# An antibody Fv against a RiboL-PSP-HEPN domain-containing protein

The target is a RiboL-PSP-HEPN domain-containing protein from Pseudomonadota: MTDERLRIPIDDPYLHALGLAIVAFARLEWNASYCCERLEPGYIATIEPRRKTAGKIASDLVKMVAAVTDPVLRGAIAEPADEFKALVEDRNGLLHGKPATALNGDQRLFRGGHEWSIPEVNELADAFVRTSLKLNALLYNELAAL

Our starting Fv, numbered sequentially along each chain, is: VH: QVQLQQPGTDLVKPGASVKLSCKASGYTSTVLYSHWVKQRPGQGLEWIGNIFLKEGRVNQNEKFKNKATLTVDKSSSTAYMHLSSLTSEDSAVYYCAIDIRGLAYWGQGTTLTVSS VL: DIVMTQSQKFMSTSVGDRVSVTCKASQNIEYLVAWYQQKPGQSPKALIYSASKRFSGVPDRFTGSGSGTDFTLTISDVQSEDLTEYFCEQDLKSPYTFGGGTKLEIK

The two are predicted to dock like this:
């Protein structure tokens, strides 16, 4: 199948892996945004007007966590917040990947000469889901009364 | 490829302190935390705590708050665990492990023997 | 603290069989469980993350399943090198905790 949007064809399994990673990251980002909202009511309303990126949301969350006075609550949020901030960097590495032909002839994205293979993309998506679940659990437990 | 280097053995006297090291190499941007795990002979695995290698933030099992202190040298990617006031109960293998979607990479462990 | 319980310390099996090691969490941990293999005198080796995902290099005969509180590591076509000890671990929140271990031994 030829799609004019793909000047050089990309196989459907790779597009599937990329699509899963994008959706998994979106869920992670929005769980982080809801954590921000619980810590600072009104935060979500600022995202669209201020054009906040995932990186800005991550920085804001880490900053909000640092300001939490209860050390038990602060400790519970800090770990998945740090994870989210680090994963934004990896998401950016994928999205800003250089398209090129891999050794086996497939079109792939590359990060500094290293291939974003299907297994590596799927492993990144798995990392997004893991951190998303940690943040989601906070919303229903440690952050539920906020 | 992530690799973790730990000293193989250490022999110390009761009441002393020891500083265990774990040098990480080859880690990627997905490497978030270095963990420390204790295993006494013939027993299971016990989580001591972790440290965020990038920024040095520590999360620690309350059980070990007066026993272990975790630090990191960010420039050398080396995690350290200081064990104080050693007793025979501290004789164990101490593993470091790197958290990438779970404890993906484990050091070979440092066997600590506390004896008079 | 989340308690991880492996109710069977020992399980007997034979080479070529299918065996399942179980683990129960004291509270809902979604599917944030990992499984590790440990041979005598060696460090743990990571097998499974997020209940069902294999780490790189882990043979297909190792599969994980479960969610919520009940988790299973299944070894199909058991090999002689698989006759060793297995630990589960919850990966949801600190303090991270391990099951007590299950040792597979020859029937």
């Amino acid at each position: 199948m030829t799609d004019e949007r793909l000047r050089i064809p990309i196989d459907d399994p790779y597009l599937h892996a990329l699509g899963l990673a994008i959706v998994a990251f979106a869920r992670l980002e929005w769980n982080a945004s809801y954590c921000c909202e619980r810590l600072e009511p009104g935060y979500i309303a600022t995202i669209e007007p201020r054009r906040k990126t995932a990186g800005k949301i991550a920085s804001d969350l880490v900053k909000m966590v640092a300001a939490v006075t209860d050390p038990v609550l602060r400790g519970a949020i800090a770990e998945p917040a740090d994870e989210f901030k680090a994963l934004v960097e990896d998401r950016n590495g994928l999205l800003h990947g250089k398209p090129a032909t891999a050794l086996n002839g497939d079109q792939r994205l590359f990060r500094g000469g290293h291939e974003w293979s299907i297994p590596e993309v799927n492993e990144l998506a798995d990392a997004f889901v893991r951190t998303s679940l940690k943040l989601n659990a906070l919303l229903y437990n440690e952050l539920a009364a906020l | 490829q992530v690799q973790l280097q730990q000293p193989g053995t250490d022999l110390v006297k009761p009441g002393a302190s020891v500083k265990l090291s774990c040098k990480a190499s080859g880690y990627t941007s997905t490497v978030l935390y270095s963990h420390w795990v204790k295993q006494r002979p013939g027993q299971g695995l016990e989580w001591i705590g972790n440290i965020f290698l990038k920024e040095g933030r520590v999360n620690q099992n309350e059980k070990f708050k007066n026993k272990a202190t975790l630090t990191v040298d960010k420039s050398s990617s080396t995690a350290y665990m200081h064990l104080s006031s050693l007793t025979s109960e501290d004789s164990a293998v101490y593993y470091c492990a790197i958290d990438i979607r779970g404890l993906a990479y484990w050091g070979q462990g440092t066997t600590l023997t506390v004896s008079s | 603290d989340i308690v991880m319980t492996q109710s069977q310390k020992f399980m007997s099996t034979s080479v070529g069989d299918r065996v399942s090691v179980t683990c129960k969490a004291s509270q809902n941990i979604e599917y944030l469980v990992a499984w590790y293999q440990q041979k005598p005198g060696q460090s743990p080796k990571a097998l499974i993350y997020s209940a069902s995902k294999r780490f790189s290099g882990v043979p297909d005969r190792f599969t994980g399943s479960g969610s919520g509180t009940d988790f299973t590591l299944t070894i199909s076509d058991v090999q002689s090198e698989d006759l060793t000890e297995y630990f589960c671990e919850q990966d949801l929140k600190s303090p991270y905790t391990f099951g007590g271990g299950t040792k597979l031994e020859i029937k």

Nothing here is measured in the laboratory; the structures and the effects on binding are all computational predictions.

## CDR-H1 and the light-chain loops

We begin with VH serine 29 to phenylalanine and VH valine 31 to alanine. The serine only grazes the target's Asp90 and Arg111, and the valine makes no lasting contact. This variant is predicted to bind better, so we keep both substitutions. From here on, binder residues carry VH or VL, and the rest are the target's.

VH Phe29 lies against Trp116, Glu123 and Leu124, while VH Ala31 meets Ala86 and Leu87 and hydrogen-bonds through its backbone to Asp90. The ring probably covers a hydrophobic patch while the small alanine lets the loop approach, though we cannot divide the credit.

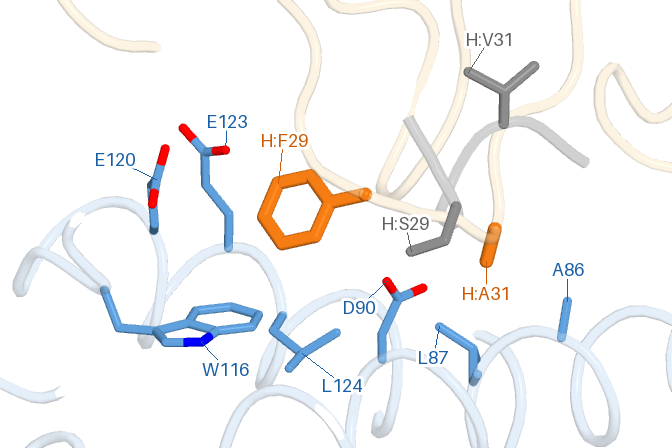
VH serine 29 to phenylalanine and valine 31 to alanine near Leu87, Asp90, Trp116 and Leu124, with old side chains gray, new ones orange and target residues blue. These views use one predicted model apiece and draw its polar contacts as dashes; the text follows the consensus of the predictions, so the two can differ.

Next come VH tyrosine 33 to phenylalanine, VH aspartate 99 to serine and VL leucine 32 to phenylalanine. The tyrosine touches Glu83, the aspartate forms a salt bridge with Arg130, and the leucine rests against Arg130 and Leu133. The variant comes out behind in the prediction. The new rings add Asp82 and Lys134 respectively, but the serine loses the bridge and VL Leu92 slips off Lys134 and Ala137. Crowding by VL Phe32 is one possible cause.

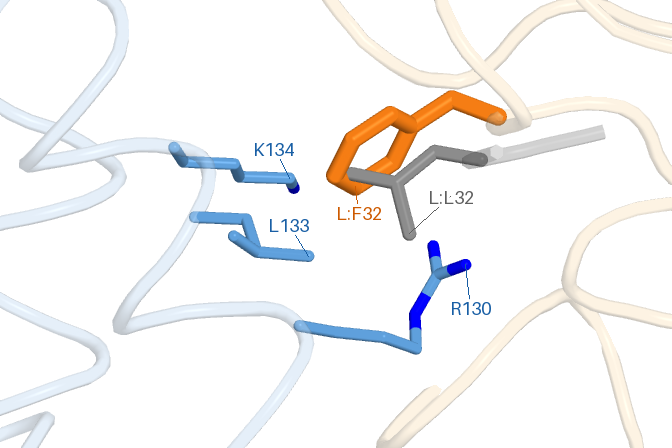
VL leucine 32 to phenylalanine, with Arg130, Leu133 and Lys134.

Now take VH lysine 54 to tyrosine, replacing a partner of Glu89, and VL leucine 32 to aspartate, again beside Arg130 and Leu133. Predicted binding is far worse. The complex cannot be placed reliably, so we have no new contacts to read. Losing a salt bridge or putting charge against Leu133 could each be costly.

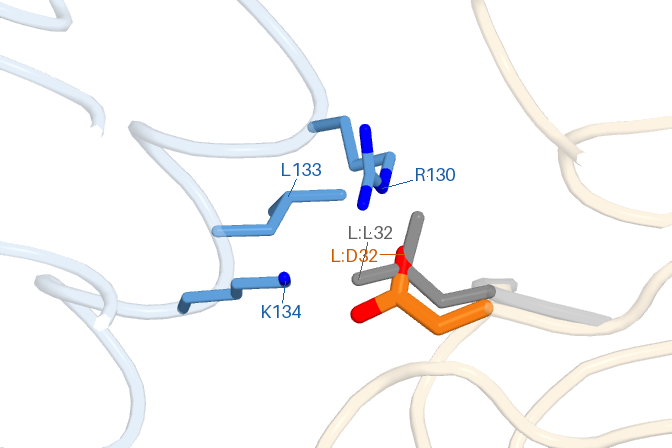
VL leucine 32 to aspartate, overlaid on the earlier pose near Arg130, Leu133 and Lys134.

What about VH phenylalanine 29 to aspartate with VL leucine 92 to serine? The ring covers the Trp116 patch, and the leucine touches Lys134 and Ala137. The pair is predicted to be very harmful, and no dependable binding geometry emerges. Both substitutions remove hydrophobic surface, and the aspartate would probably face repulsion from nearby acids.

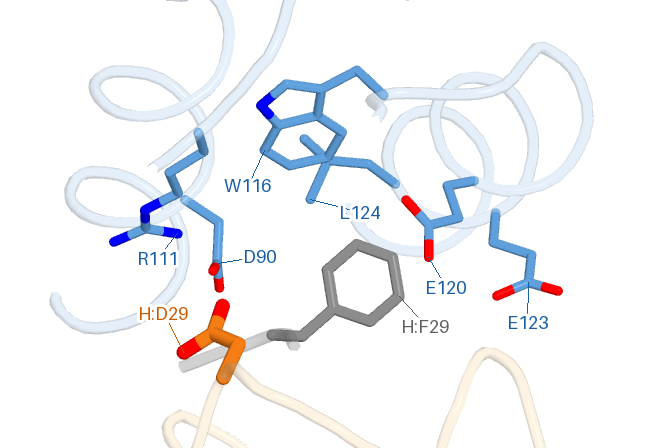
VH phenylalanine 29 to aspartate, overlaid on the earlier pose among Asp90, Trp116, Glu120, Glu123 and Leu124.

We return to VL leucine 32 to phenylalanine, at Arg130 and Leu133, now with VL tyrosine 49 to lysine. This framework tyrosine leans on Asp126 and hydrogen-bonds to it. The prediction puts the variant far behind. The phenylalanine again reaches Lys134, and the lysine leaves Asp126 for a salt bridge with Glu123. Meanwhile, VH Phe29 loses Glu123 and Leu124, and VH Ala31 loses Ala86, suggesting that the whole Fv sits differently.

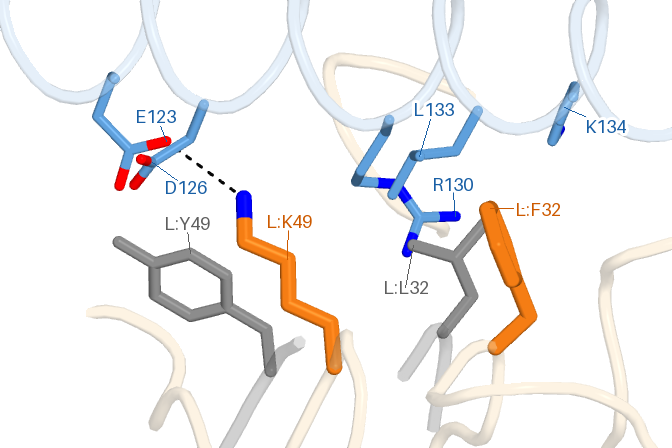
VL leucine 32 to phenylalanine and tyrosine 49 to lysine, with Glu123, Asp126, Arg130 and Leu133.

## The heavy chain along the acidic helix

Consider VH tyrosine 33 to phenylalanine, at Glu83, with VH serine 34 to leucine, which has no regular target contact. These are predicted to be harmless, with no clear gain, so we leave them behind. The ring touches Asp82 and Glu83, and the leucine stays out of the interface. The tyrosine's hydroxyl appears dispensable.

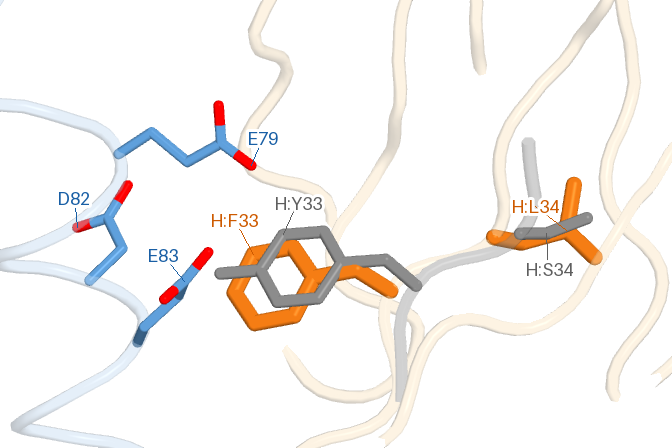
VH tyrosine 33 to phenylalanine and serine 34 to leucine, with Glu79, Asp82 and Glu83.

In CDR-H2, we try VH glutamate 55 to lysine and VH arginine 57 to lysine. The glutamate sits near Glu89, and the arginine lies along Asp82 in a salt bridge. This variant comes out ahead in the prediction and becomes the best design so far. VH Lys55 takes over the Glu89 bridge from VH Lys54, and VH Lys57 keeps the bridge to Asp82. Relief of like-charge repulsion is a plausible explanation, although neither substitution is tested alone.

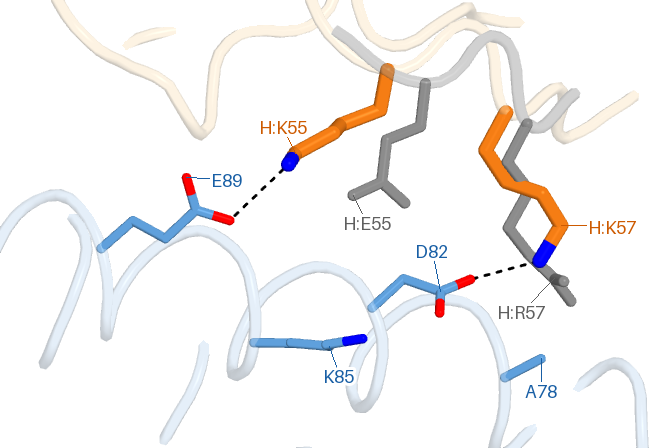
VH glutamate 55 to lysine and arginine 57 to lysine, with Asp82, Lys85 and Glu89.

## CDR-H3 and the neighboring heavy-chain loops

Our next variant combines VH leucine 32 to isoleucine, at a position now out of contact, with VH isoleucine 100 to leucine, which touches Glu123. Predicted binding hardly moves. VH Ile32 remains uninvolved, while VH Leu100 adds Ala127 and a backbone hydrogen bond to Arg130. Extra contacts need not bring a predicted gain.

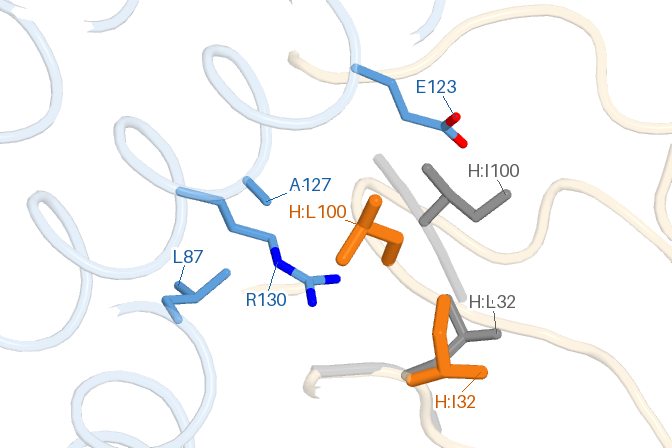
VH isoleucine 100 to leucine and leucine 32 to isoleucine, with Leu87, Glu123, Ala127 and Arg130.

Pair that same VH isoleucine 100 to leucine, at Glu123, with VH tyrosine 33 to tryptophan, at Glu83. The prediction is level with the best design so far. The leucine repeats its new contacts, and the tryptophan spans Glu79 and Glu83, hydrogen-bonding to the latter. There seems to be room for a larger ring, without clear reward.

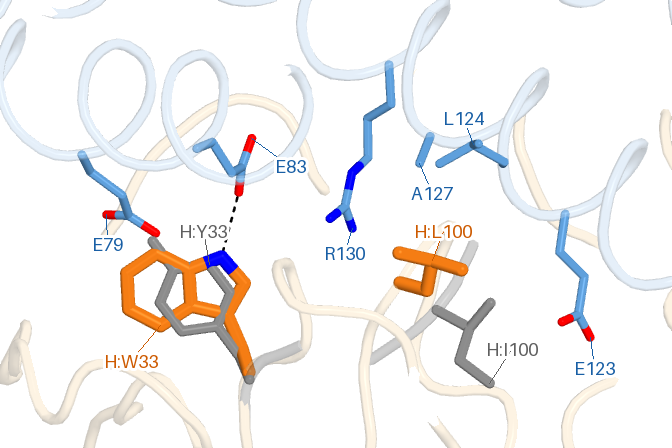
VH isoleucine 100 to leucine and tyrosine 33 to tryptophan, with Glu79, Glu83, Ala127 and Arg130.

Now we combine VH threonine 30 to alanine, VH lysine 57 to serine and VH isoleucine 100 to leucine. The threonine touches Ala86 and Glu89 and binds Asp90 through both backbone and side chain; the lysine pairs with Asp82, and the isoleucine meets Glu123. Together they are predicted to be neutral. The alanine keeps the backbone bond, the serine scarcely reaches Asp82, and the leucine behaves as before. Neither the hydroxyl nor that bridge looks essential, though compensation is possible.

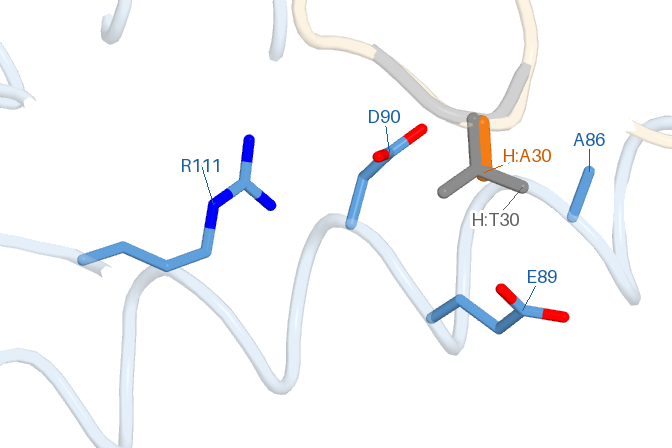
VH threonine 30 to alanine, with Ala86, Glu89, Asp90 and Arg111.

Then come VH phenylalanine 29 to valine, VH aspartate 99 to threonine and VH arginine 101 to isoleucine. The ring contacts Trp116, Glu123 and Leu124, and the aspartate pairs with Arg130. The arginine lies along Glu123, bridges to Asp126 and hydrogen-bonds to the Asn122 backbone. This variant is predicted to bind far worse. The valine reaches only Asp90, the threonine holds nothing, and the isoleucine touches Asp126, Ala127 and Arg130 without polar bonds. Losing aromatic packing and charge pairing together probably explains the fall.

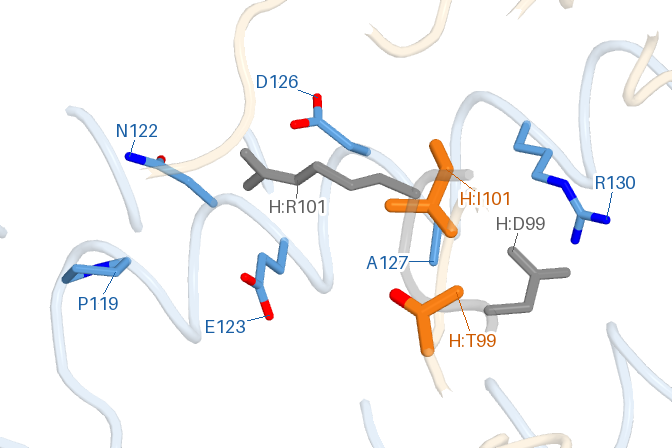
VH arginine 101 to isoleucine and aspartate 99 to threonine, with Asn122, Glu123, Asp126 and Arg130.

## Around Glu79 and Arg130

Here we make VH asparagine 50 to arginine and VH asparagine 59 to methionine. The former hydrogen-bonds to Glu79, and the latter rests against it. The prediction shows no real change. The methionine keeps its contact, and the arginine bridges to Glu83 but approaches the positive Lys134, so attraction and repulsion may cancel.

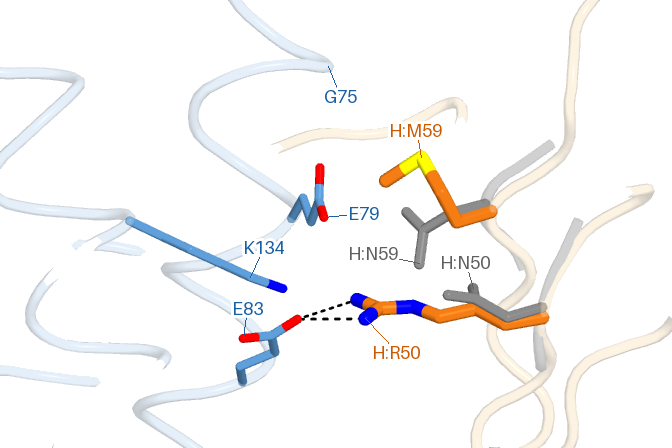
VH asparagine 50 to arginine and asparagine 59 to methionine, with Glu79, Glu83 and Lys134.

Across the interface, we try VL tyrosine 31 to phenylalanine, against Leu133, and VL aspartate 91 to glutamate, at a salt bridge with Arg130. The pair is predicted to be harmless. The ring touches Val129 and Leu133, and the bridge survives, presumably because the essential chemistry is preserved.

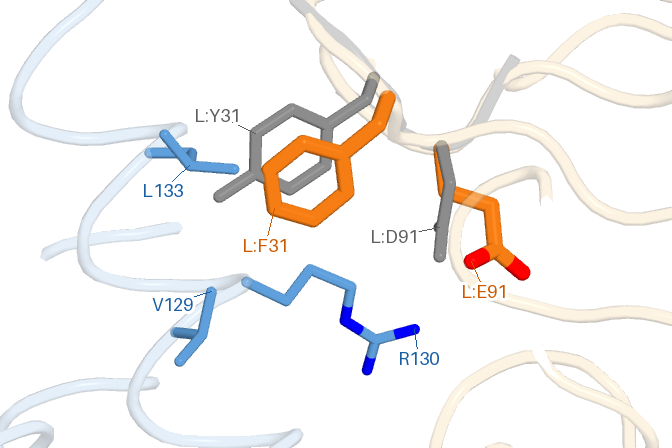
VL tyrosine 31 to phenylalanine and aspartate 91 to glutamate, with Val129, Arg130 and Leu133.

Next are VH tyrosine 33 to serine, at Glu83, and VL tyrosine 96 to phenylalanine, whose hydroxyl bonds to Glu79 and Lys134. The variant comes out about even in the prediction. The serine loses contact, and the phenylalanine merely rests on Glu79, which also loses hydrogen bonds from VH Asn50 and VL Ser94. This polar network may contribute little, perhaps because water can replace it.

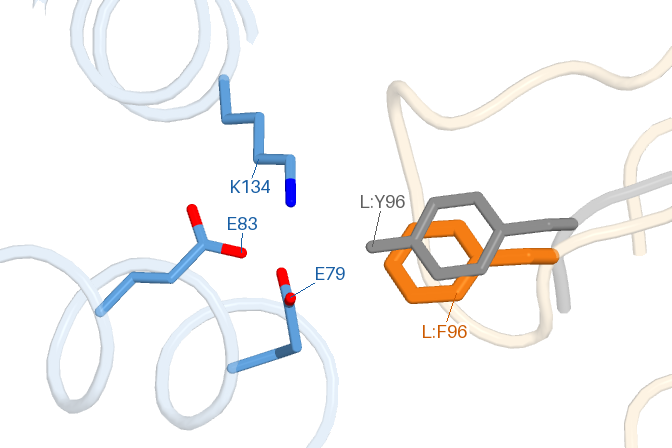
VL tyrosine 96 to phenylalanine, with Glu79, Glu83 and Lys134.

We now combine VH tyrosine 33 to tryptophan, VH phenylalanine 52 to leucine and VH isoleucine 100 to leucine. The tyrosine touches Glu83, the phenylalanine covers Asp82, Glu83 and Ala86, and the isoleucine meets Glu123. The combination is predicted to be helpful, and we carry all of it forward.

VH Trp33 and VH Leu100 make the contacts we saw earlier, while VH Leu52 touches only Ala86. Since the other two substitutions were neutral together, VH Leu52 makes the difference in this setting. Perhaps it makes room for the tryptophan or leaves the acids better hydrated; the contacts do not settle it.

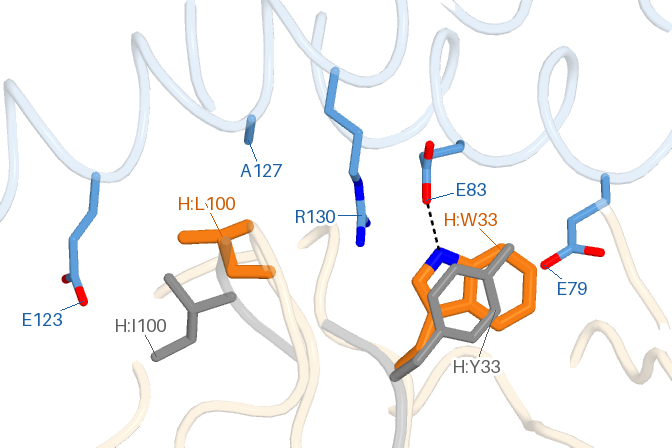
VH isoleucine 100 to leucine and tyrosine 33 to tryptophan, with Glu79, Glu83, Glu123, Ala127 and Arg130.

From there, take VH aspartate 99 to serine and VL tyrosine 31 to leucine. The aspartate bridges to Arg130 but sits near Glu83, and the tyrosine touches Leu133. Predicted binding stays about the same. The leucine loses contact, while the serine hydrogen-bonds to Arg130, possibly offsetting the lost bridge by removing repulsion.

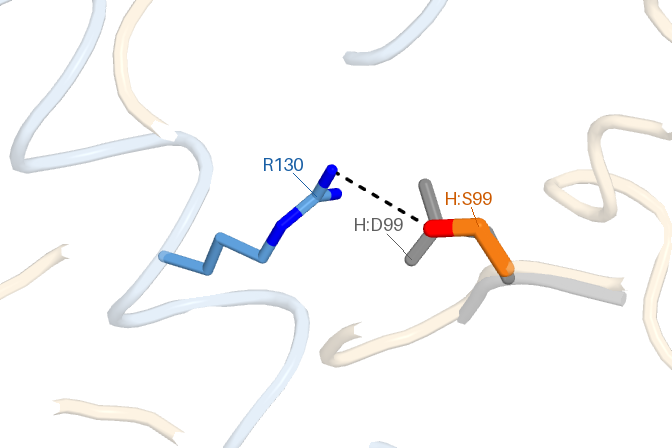
VH aspartate 99 to serine, with Arg130.

## Beside Asp82 and Asp90

Consider VH threonine 30 to valine, at Ala86, Glu89 and Asp90, with VH lysine 57 to histidine, which now simply rests on Asp82. These are predicted to make little difference. The histidine stays on Asp82, and the valine keeps the backbone bond to Asp90, suggesting again that the hydroxyl is optional.

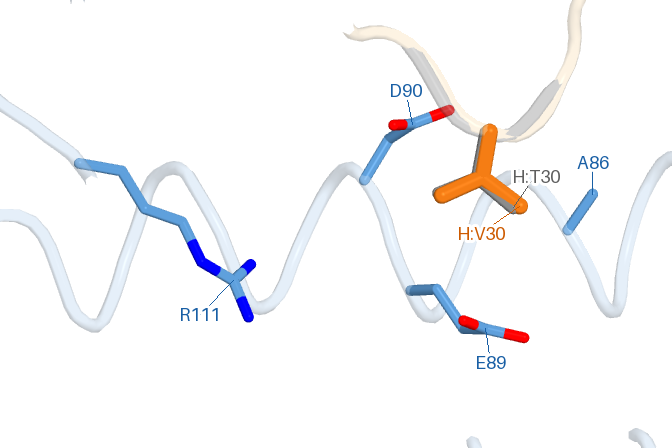
VH threonine 30 to valine, with Ala86, Glu89, Asp90 and Arg111.

## What this target wants

The best design overall carries VH Phe29, Ala31, Trp33, Leu52, Lys55, Lys57 and Leu100, with VL unchanged. It is predicted to bind far better than the start, with a confidently modelled interface: VH: QVQLQQPGTDLVKPGASVKLSCKASGYTFTALWSHWVKQRPGQGLEWIGNILLKKGKVNQNEKFKNKATLTVDKSSSTAYMHLSSLTSEDSAVYYCAIDLRGLAYWGQGTTLTVSS VL: DIVMTQSQKFMSTSVGDRVSVTCKASQNIEYLVAWYQQKPGQSPKALIYSASKRFSGVPDRFTGSGSGTDFTLTISDVQSEDLTEYFCEQDLKSPYTFGGGTKLEIK

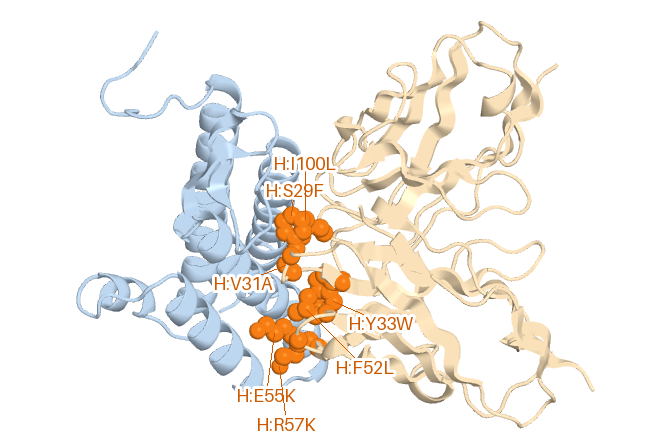
The whole final complex, with the target pale blue, the binder pale orange and side chains that differ from the start as orange spheres.

The predictions favor an aromatic at VH 29 against Trp116 and Leu124, and a small residue at VH 31, with the loop's backbone bonding to Asp90. They favor a positive charge at VH 55 facing Glu89, and leucine at VH 52 alongside VH Trp33 and VH Leu100. They also support retaining VH Arg101 and VL Tyr49 at Asp126, an acid at VL 91 for Arg130, and leucines at VL 32 and VL 92 beside Leu133 and Lys134. VH 30, 33, 57 and 99 and VL 31 look more forgiving.

Because the substitutions come in groups, the warnings are inferences. The predictions argue against shrinking or charging VH 29, putting a ring or an acid at VL 32, and giving up the contacts with Asp126, even in exchange for a new salt bridge.